# Side-chain swaps in a nanobody against an ArsR family regulator

The target is an ArsR family transcriptional regulator from Betaproteobacteria, or possibly one domain of it.

Target sequence: MSTSCCDPQAPIEVPALSEEQIALMCKALGHPARLRLFKHLAQFGQCYFGSLADILPLAPSTISKHVTILREAGLISGASDEQRMCYCVERERFALLQLALGGI

The binder is a 119-residue nanobody, which starts as: QVKLQESGGGLVQPGGSLRLSCASSVPVSSIFEMGWYRQAPGKQRELVAGIYDSGSTDYADSVKGRFTISRDDAKNTVFLQMNSLTTEDTAVYYCNALLYRGNRVGSYWGQGTQVTVSS

A model of the two together, with the target as the first chain:
């Protein structure tokens, strides 16, 4: 059974980001490990079922902390089944971040 | 209302080719990102190829060198040329568009088109 991740829904309209949300996203991406992870997950928009240690040569607790920061900022979403974590990028929110930063 | 209409799916033999089309009810020049996704039975929908308003493209590793995404602004259409197809490419293929609406983003999907690669 596949774990659902980045499963598209009916057409949606995502509202503008608040200044607080923009700042949180920038802070979350402002670390080399988190940027590398984000870029990898964004490549396909698909669920990543492998170990995040294959992307980041870091201890599991450190990887978990980085994942939490990205998730709490609303940049990635994730689900787990018993053996695997499945992560994907919040594409619409990232597009809004790009728009907001372009307007500075 | 933004509407996307996929076409071009069908049954094809391994090694064959298909060309998918995604017609848009709005100018594709107004769309920040368009992409093709696919969903095989029992699997999650995955990105296959994307094209940005800049003209930049991105591809899933599994399709690089075999698939080409392109856009035709005059026809308001994005295409996916699929060559050297294998049974692993069997899926429903969906078109997606992200548009900026002022300082908001809308995300829109087509209904999908079936691609079946089988002897």
């Amino acid at each position: 059974m596949s774990t659902s991740c980045c499963d598209p829904q009916a057409p949606i309209e995502v509202p503008a980001l608040s200044e607080e949300q923009i700042a949180l996203m920038c802070k979350a991406l402002g670390h080399p490990a988190r940027l590398r992870l984000f870029k990898h997950l964004a490549q396909f928009g698909q669920c990543y079922f492998g170990s995040l240690a294959d992307i980041l040569p870091l201890a599991p607790s450190t990887i978990s902390k980085h994942v939490t920061i990205l998730r709490e900022a609303g940049l990635i979403s994730g689900a787990s089944d018993e053996q695997r974590m499945c992560y994907c990028v919040e594409r619409e929110r990232f597009a809004l971040l790009q728009l907001a930063l372009g307007g500075i | 209302q933004v509407k996307l209409q996929e076409s071009g799916g069908g049954l094809v033999q391994p090694g064959g080719s298909l060309r998918l089309s995604c017609a848009s009810s709005v100018p594709v020049s107004s769309i920040f990102e368009m992409g093709w996704y696919r969903q095989a039975p029992g699997k999650q929908r995955e990105l296959v190829a994307g094209i940005y308003d800049s003209g930049s493209t991105d591809y899933a590793d599994s399709v690089k060198g075999r698939f080409t995404i392109s856009r035709d602004d005059a026809k308001n259409t994005v295409f996916l040329q699929m060559n050297s197809l294998t049974t692993e490419d069997t899926a429903v293929y969906y078109c997606n568009a992200l548009l900026y609406r002022g300082n908001r983003v809308g995300s829109y999907w087509g209904q999908g088109t079936q691609v079946t690669v089988s002897s």

The site combines three parts of the target: the Ile12–Val14 strand with its flanking loops, a mostly looped stretch from Gln43 to Phe49, and a helical face from Arg91 to Leu99. Numbering runs sequentially along each chain and follows no antibody scheme.

All structures here are predicted, and the effect of each swap is inferred from those predictions, not measured. Each mutant is built on and compared with the template, the best design so far, and replaces it only by doing better.

## p.Glu33Leu

The binder's Glu33, in CDR1, only grazes target Arg91. True or false: p.Glu33Leu changes predicted binding very little.

False; it deteriorates sharply, and no reliable binding pose emerges. Perhaps a negative charge near Arg91 matters more than such light contact suggests.

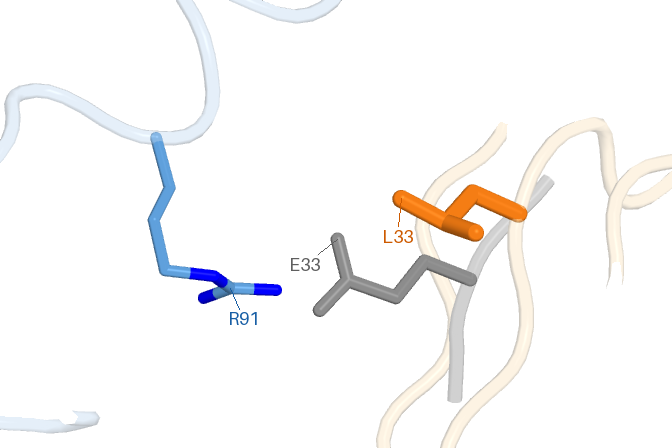
The p.Glu33Leu swap beside Arg91, with the old side chain gray, the new one orange and target residues blue. In every panel, a dashed line is a polar contact in that particular model; the text goes by what most predictions agree on, which may be fewer bonds.

## p.Phe32Val/p.Tyr59Phe/p.Leu98Val

Binder Phe32 rests on target Ala95, Leu98 lies against target Arg91 and Glu92, and Tyr59 makes no lasting contact. True or false: these swaps together strengthen predicted binding.

False; it gets weaker, and the complex cannot be modelled with confidence. Shrinking the side chains that meet the helix may be responsible, but no swap can be singled out.

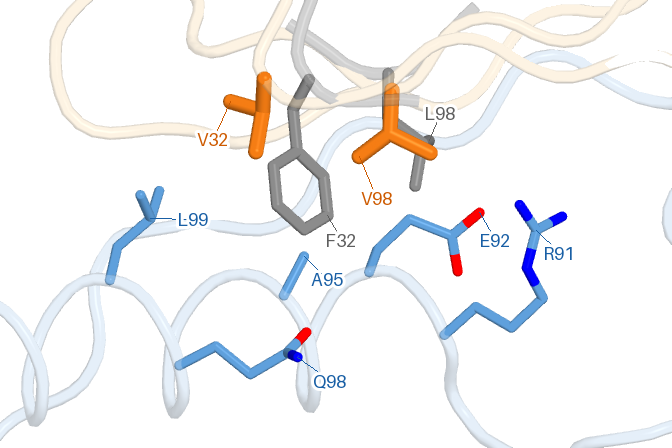
The p.Phe32Val and p.Leu98Val swaps with target Arg91, Glu92, Ala95, Gln98 and Leu99.

## p.Asp58Lys/p.Tyr100His/p.Asn103Asp

Binder Asp58 brushes target Gln43, and Asn103 sits on target Ala16. Binder Tyr100 covers target Ala95 and Leu99 and hydrogen-bonds to Ala95's backbone. Is the nanobody improved by changing all three?

It appears so in the prediction, and this mutant becomes the template. Lys58 has no consistent partner, His100 keeps only Leu99, and Asp103 stays on Ala16. Meanwhile, binder Phe32 extends onto target Gln98 and Leu99, and binder Gln44 hydrogen-bonds to the backbone of target Phe49. These gains could explain the result, though which swap produces them is unresolved.

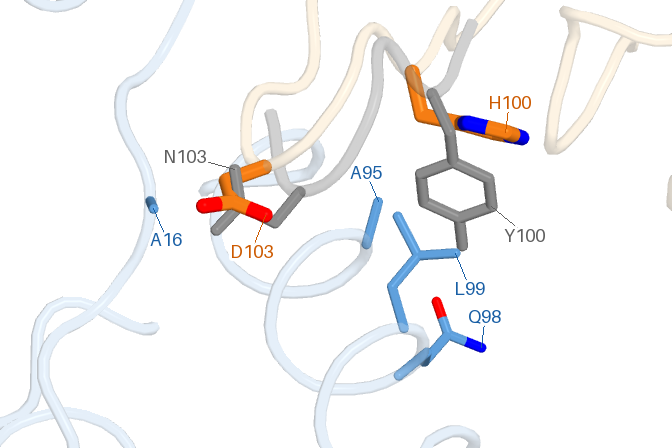
The p.Tyr100His and p.Asn103Asp swaps with target Ala16, Ala95, Gln98 and Leu99.

## p.Leu98Arg

In this template, binder Leu98 in CDR3 leans on target Arg91. Would p.Leu98Arg make a stronger or a weaker candidate?

Much weaker, the prediction suggests, with no dependable pose. A long, positive side chain is probably a poor neighbor for another arginine.

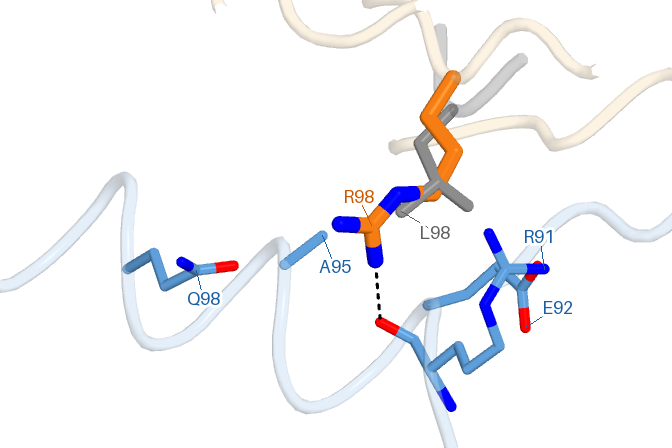
The p.Leu98Arg swap with target Arg91, Glu92, Ala95 and Gln98.

## p.Asn96Lys

Binder Asn96 hydrogen-bonds to target Arg91. Does p.Asn96Lys leave predicted binding intact?

Yes, essentially untouched, so the template stays. Lys96 only skims Arg91 and Glu92. Binder Tyr37 stops packing against Arg91, and binder Lys58 brings a like charge close to it. That these changes cost so little suggests Asn96's hydrogen bond is dispensable.

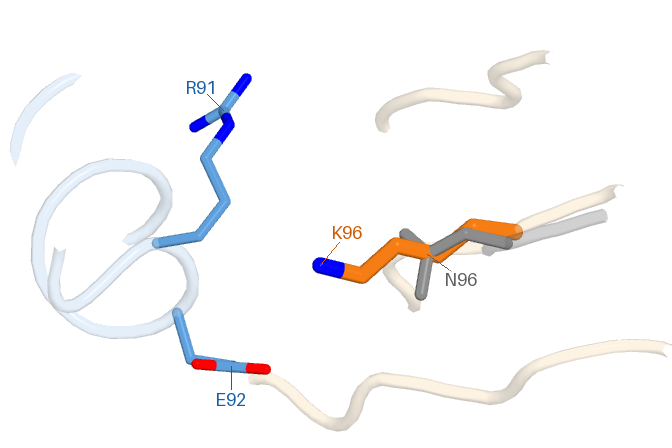
The p.Asn96Lys swap beside target Arg91 and Glu92.

## p.Asp103Gly/p.Arg104Gly/p.Gly106Asn

Binder Asp103 contacts target Ala16, while Arg104 forms a salt bridge with target Glu13 and lies on Pro15. Binder Gly106 lightly meets target Ile12, Glu13 and Glu92. Would these swaps tighten the modelled grip?

No, they weaken it. The new glycines make only glancing contacts, Asn106 settles on Glu13, and the pose shifts. Binder Gln44 loses its bond to target Phe49, and binder Leu98 leaves Arg91. The missing salt bridge and a floppier loop are plausible causes, but the swaps cannot be separated.

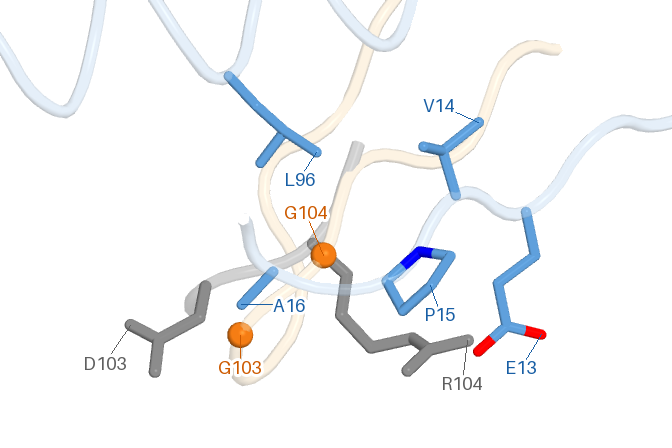
The p.Asp103Gly and p.Arg104Gly swaps with target Glu13, Val14, Pro15, Ala16 and Leu96.

## p.Phe32Gly

Binder Phe32 spreads its ring over target Ala95, Gln98 and Leu99. True or false: p.Phe32Gly makes little difference to computed binding.

False; it deteriorates. Gly32 has no stable contact with the target. Binder His100 picks up Ala95, but that apparently cannot replace a broad aromatic surface against the helix.

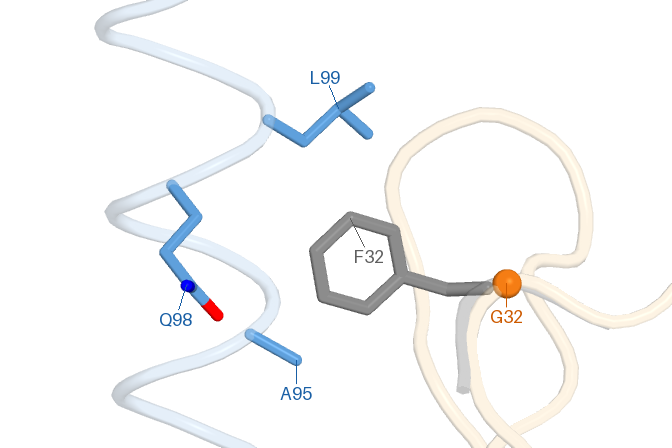
The p.Phe32Gly swap facing target Ala95, Gln98 and Leu99.

## p.Val105Met

Binder Val105 pairs backbone to backbone with target Val14, and its side chain meets target Glu92, Ala95 and Leu96. True or false: p.Val105Met strengthens predicted binding.

True, it improves, and Met105 joins the template. It keeps the same partners, while binder Arg104 gains contact with Val14 and binder Tyr108 hydrogen-bonds to target Glu13. Binder Tyr37's packing on Arg91 is lost. A longer, flexible side chain may fit the space between strand and helix better, letting the loop settle.

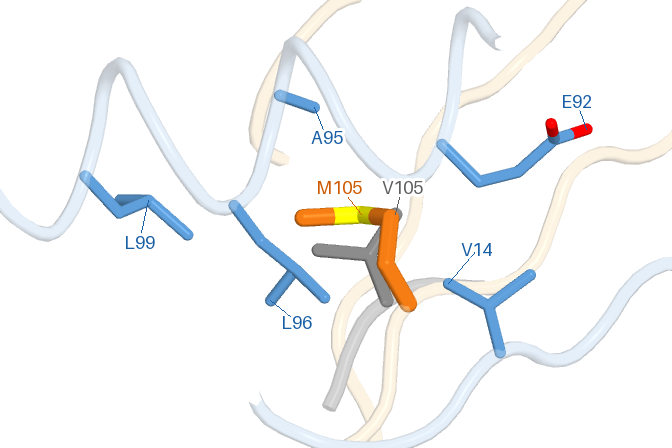
The p.Val105Met swap among target Val14, Glu92, Ala95, Leu96 and Leu99.

## p.His100Arg

Binder His100 rests against target Leu99. Is the nanobody improved by p.His100Arg?

It appears so in the model, and Arg100 is carried into the template. It too lies on Leu99, with no new partner, so the contacts do not explain the gain. Arginine's long hydrocarbon stem might cover the leucine well while its charge stays in water.

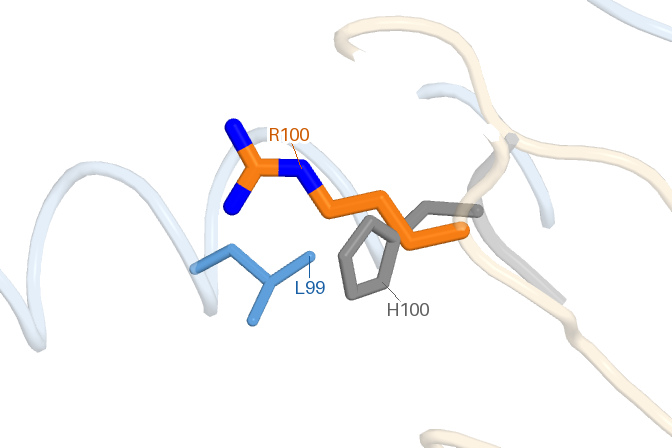
The p.His100Arg swap next to target Leu99.

## p.Phe32Glu

Binder Phe32 still covers target Ala95, Gln98 and Leu99. Would p.Phe32Glu give a stronger or a weaker candidate?

Far weaker, by prediction. Glu32 holds only Leu99. Binder Ser107 gains a hydrogen bond to target Glu92, but binder Leu98 leaves that residue and binder Glu46 leaves target Phe44. A carboxylate is costly to strip of water and probably suits this largely nonpolar patch badly.

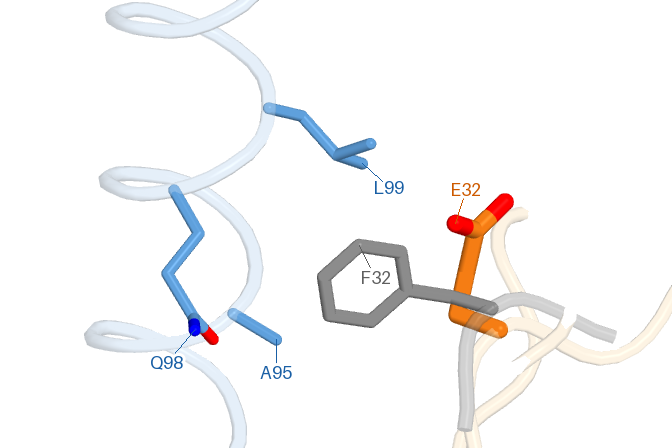
The p.Phe32Glu swap facing target Ala95, Gln98 and Leu99.

## p.Phe32Tyr

This swap adds a hydroxyl to the binder ring that lies on target Ala95, Gln98 and Leu99. Does p.Phe32Tyr leave modelled binding intact?

Yes, about unchanged, and the template keeps Phe32. Tyr32 preserves the packing and hydrogen-bonds to Gln98, while binder Leu98 loses touch with target Glu92. The ring seems to be what counts, and the extra bond brings no net benefit.

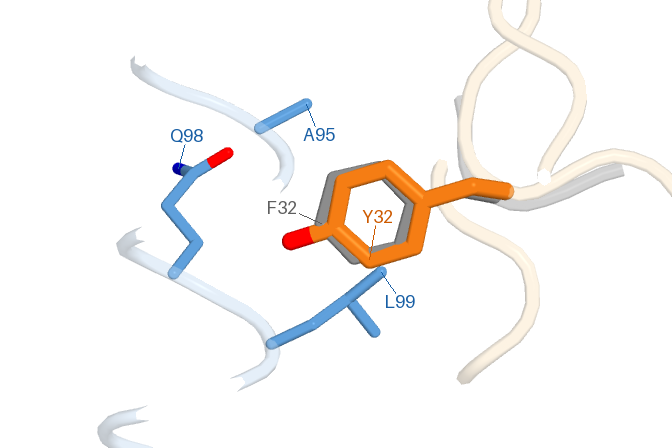
The p.Phe32Tyr swap with target Ala95, Gln98 and Leu99.

## p.Ser107Pro

Binder Ser107 makes a backbone hydrogen bond with target Ile12 and presses on target Glu92. Would p.Ser107Pro strengthen the predicted grip?

No, it weakens it greatly. Pro107 merely brushes target Arg91. Binder Asp103 comes off Ala16 and binder Leu98 off Glu92, although binder Glu33 gains a salt bridge to Arg91. Proline lacks a backbone NH and restricts the chain's shape, which likely disrupts pairing with the target strand.

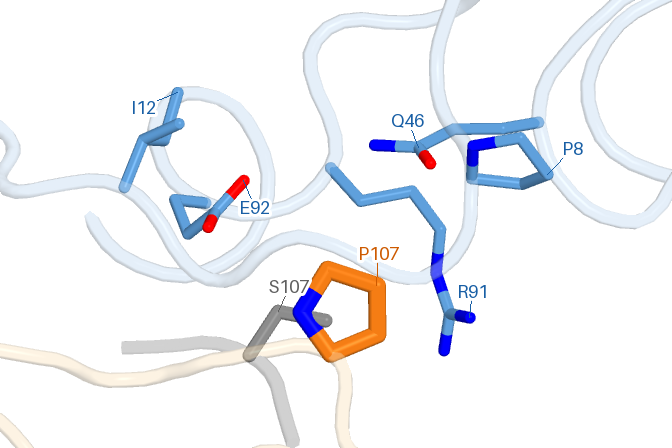
The p.Ser107Pro swap with target Pro8, Ile12, Gln46, Arg91 and Glu92.

## p.Gly106Asp

Binder Gly106 is in faint contact with target Ile12, Glu13 and Glu92. True or false: p.Gly106Asp hardly alters predicted binding.

False; it deteriorates. Asp106 presses against Glu13, putting like charges together. Binder Ser107 gains a hydrogen bond to Glu92, but Asp103 loses its backbone bond to target Ala16 and Arg104 lifts off target Val14. Repulsion may contribute, as may crowding, since the earlier mutant containing Asn106 also fares worse.

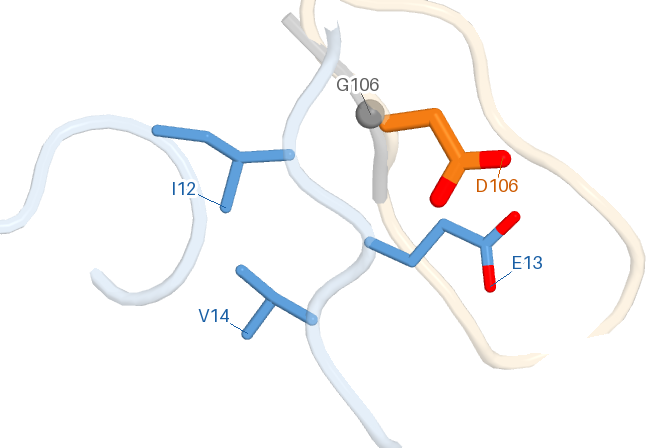
The p.Gly106Asp swap beside target Ile12, Glu13 and Val14.

## p.Leu98Asn

Binder Leu98 lies across target Arg91 and Glu92. True or false: p.Leu98Asn strengthens computed binding.

False; it gets much weaker, and no convincing pose is found. Although its partners are charged, leucine probably packs against their hydrocarbon stems, a job that a polar amide does poorly.

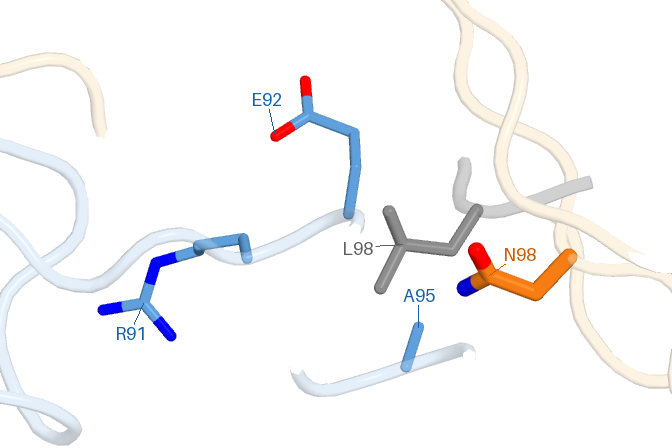
The p.Leu98Asn swap with target Arg91, Glu92 and Ala95.

## p.Met105Leu

Binder Met105 bonds to the backbone of target Val14 and nestles against target Glu92, Ala95 and Leu96. Is the nanobody improved by p.Met105Leu?

It appears not; predicted binding worsens. Leu105 keeps those partners, yet the surroundings change. Binder Leu98 leaves Glu92 as Ser107 hydrogen-bonds to it, Asp103 loses its backbone bond to target Ala16, and binder Trp109 trades target Gly45 for Pro8. With both valine and leucine trailing methionine, an unbranched shape may matter more than hydrophobicity alone.

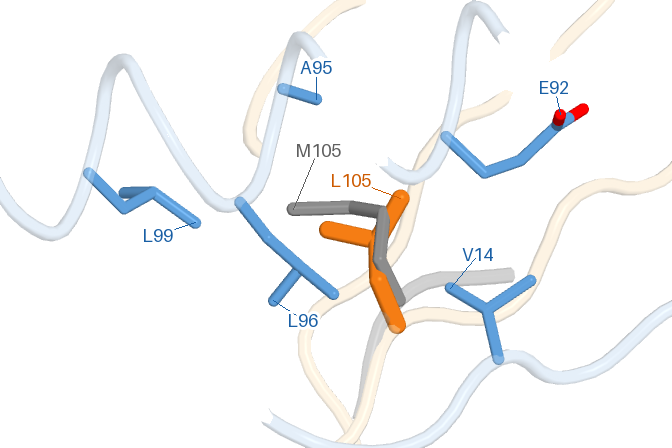
The p.Met105Leu swap among target Val14, Glu92, Ala95, Leu96 and Leu99.

## p.Leu98Arg with Arg100 and Met105

In the current template, binder Leu98 touches target Glu92 as well as Arg91. Would p.Leu98Arg make a stronger or a weaker candidate here?

Much weaker, the model indicates. Arg98 forms a salt bridge with Glu92 but also packs beside the positive Arg91. Binder Ser107 gains a hydrogen bond to Glu92, while Asn96 loses its bond to Arg91, Asp103 its backbone bond to Ala16, and Glu46 its contact with target Phe44. The salt bridge apparently cannot offset repulsion and the loss of leucine's fit.

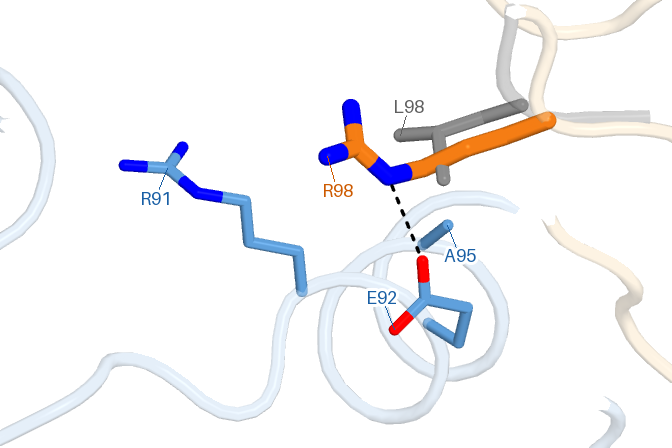
The p.Leu98Arg swap beside target Arg91, Glu92 and Ala95.

## p.Arg104Asn

Binder Arg104 holds target Glu13 through a salt bridge and a hydrogen bond to its backbone, and lies along target Val14 and Pro15. Does p.Arg104Asn leave predicted binding intact?

No, it impairs it severely, leaving no trustworthy pose. Asparagine lacks both the charge and the reach that probably fasten this part of CDR3 to the strand.

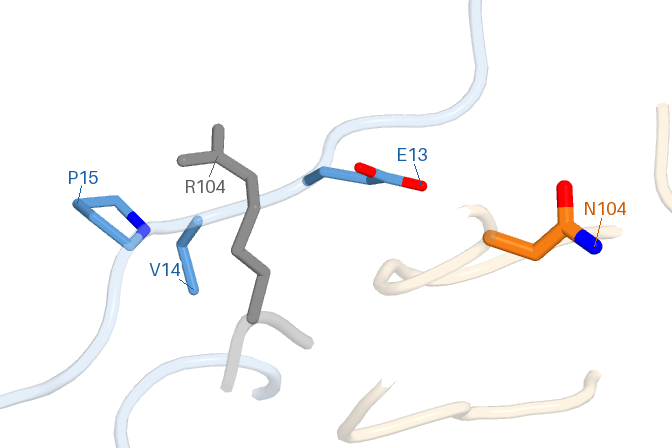
The p.Arg104Asn mutant laid onto the template's pose, with target Glu13, Val14 and Pro15.

## p.Arg100Ser

Binder Arg100 lies against target Leu99. Would p.Arg100Ser strengthen the modelled grip?

No, it weakens it greatly. Ser100 only grazes target Ala95, Leu96 and Leu99, while binder Asp103 leaves Ala16 and Arg104 leaves Val14. Binder Glu33 and Ser107 form new bonds to target Arg91, and Met105 packs against Val14, without making up the loss. Tyrosine, histidine and arginine all reach Leu99, and serine is probably too short.

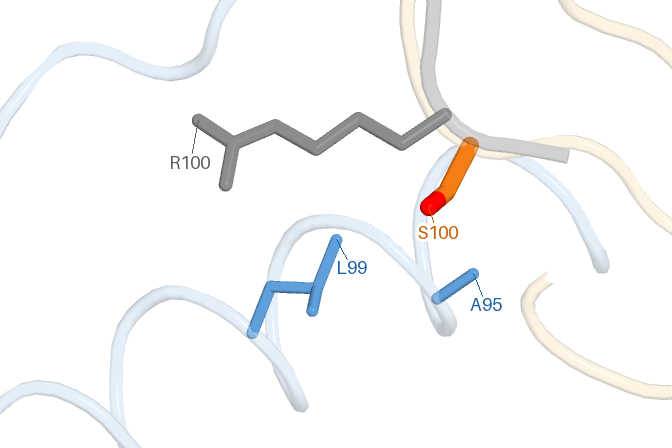
The p.Arg100Ser swap facing target Ala95 and Leu99.

## The resulting design

The best design differs from the start by p.Asp58Lys/p.Tyr100Arg/p.Asn103Asp/p.Val105Met. It is predicted to bind far better, though confidence in its interface is only moderate.

Its sequence is: QVKLQESGGGLVQPGGSLRLSCASSVPVSSIFEMGWYRQAPGKQRELVAGIYDSGSTKYADSVKGRFTISRDDAKNTVFLQMNSLTTEDTAVYYCNALLRRGDRMGSYWGQGTQVTVSS

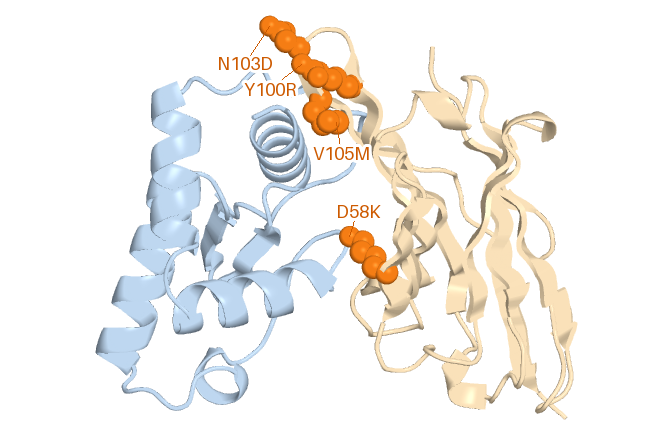
The whole final complex, with the target pale blue, the binder pale orange and side chains that differ from the start as orange spheres.

## What does this target want from a binder?

The predictions favor a CDR3 that runs along the target strand, with binder Asp103, Met105 and Ser107 making backbone bonds to target Ala16, Val14 and Ile12. Target Glu13 attracts positive partners, forming salt bridges with binder Arg101 and Arg104, and Arg104 appears especially important. Glycine is preferred at binder position 106, where an acid crowds Glu13, and proline is best avoided at 107.

Against the helix, the models favor well-fitted nonpolar surface: an aromatic ring at binder position 32, leucine at 98, a long side chain such as arginine at 100, and methionine at 105. They disfavor glycine or glutamate at 32, arginine or asparagine at 98, and serine at 100. Near target Arg91, binder Glu33 is worth keeping, while position 96 tolerates lysine.

Binder framework residues 37, 44 to 47 and 109 complete the modelled interface against target Gln43–Phe49, though no swap tests them. Overall, the predictions reward preserving the strand pairing and helix packing more than adding an isolated hydrogen bond or salt bridge.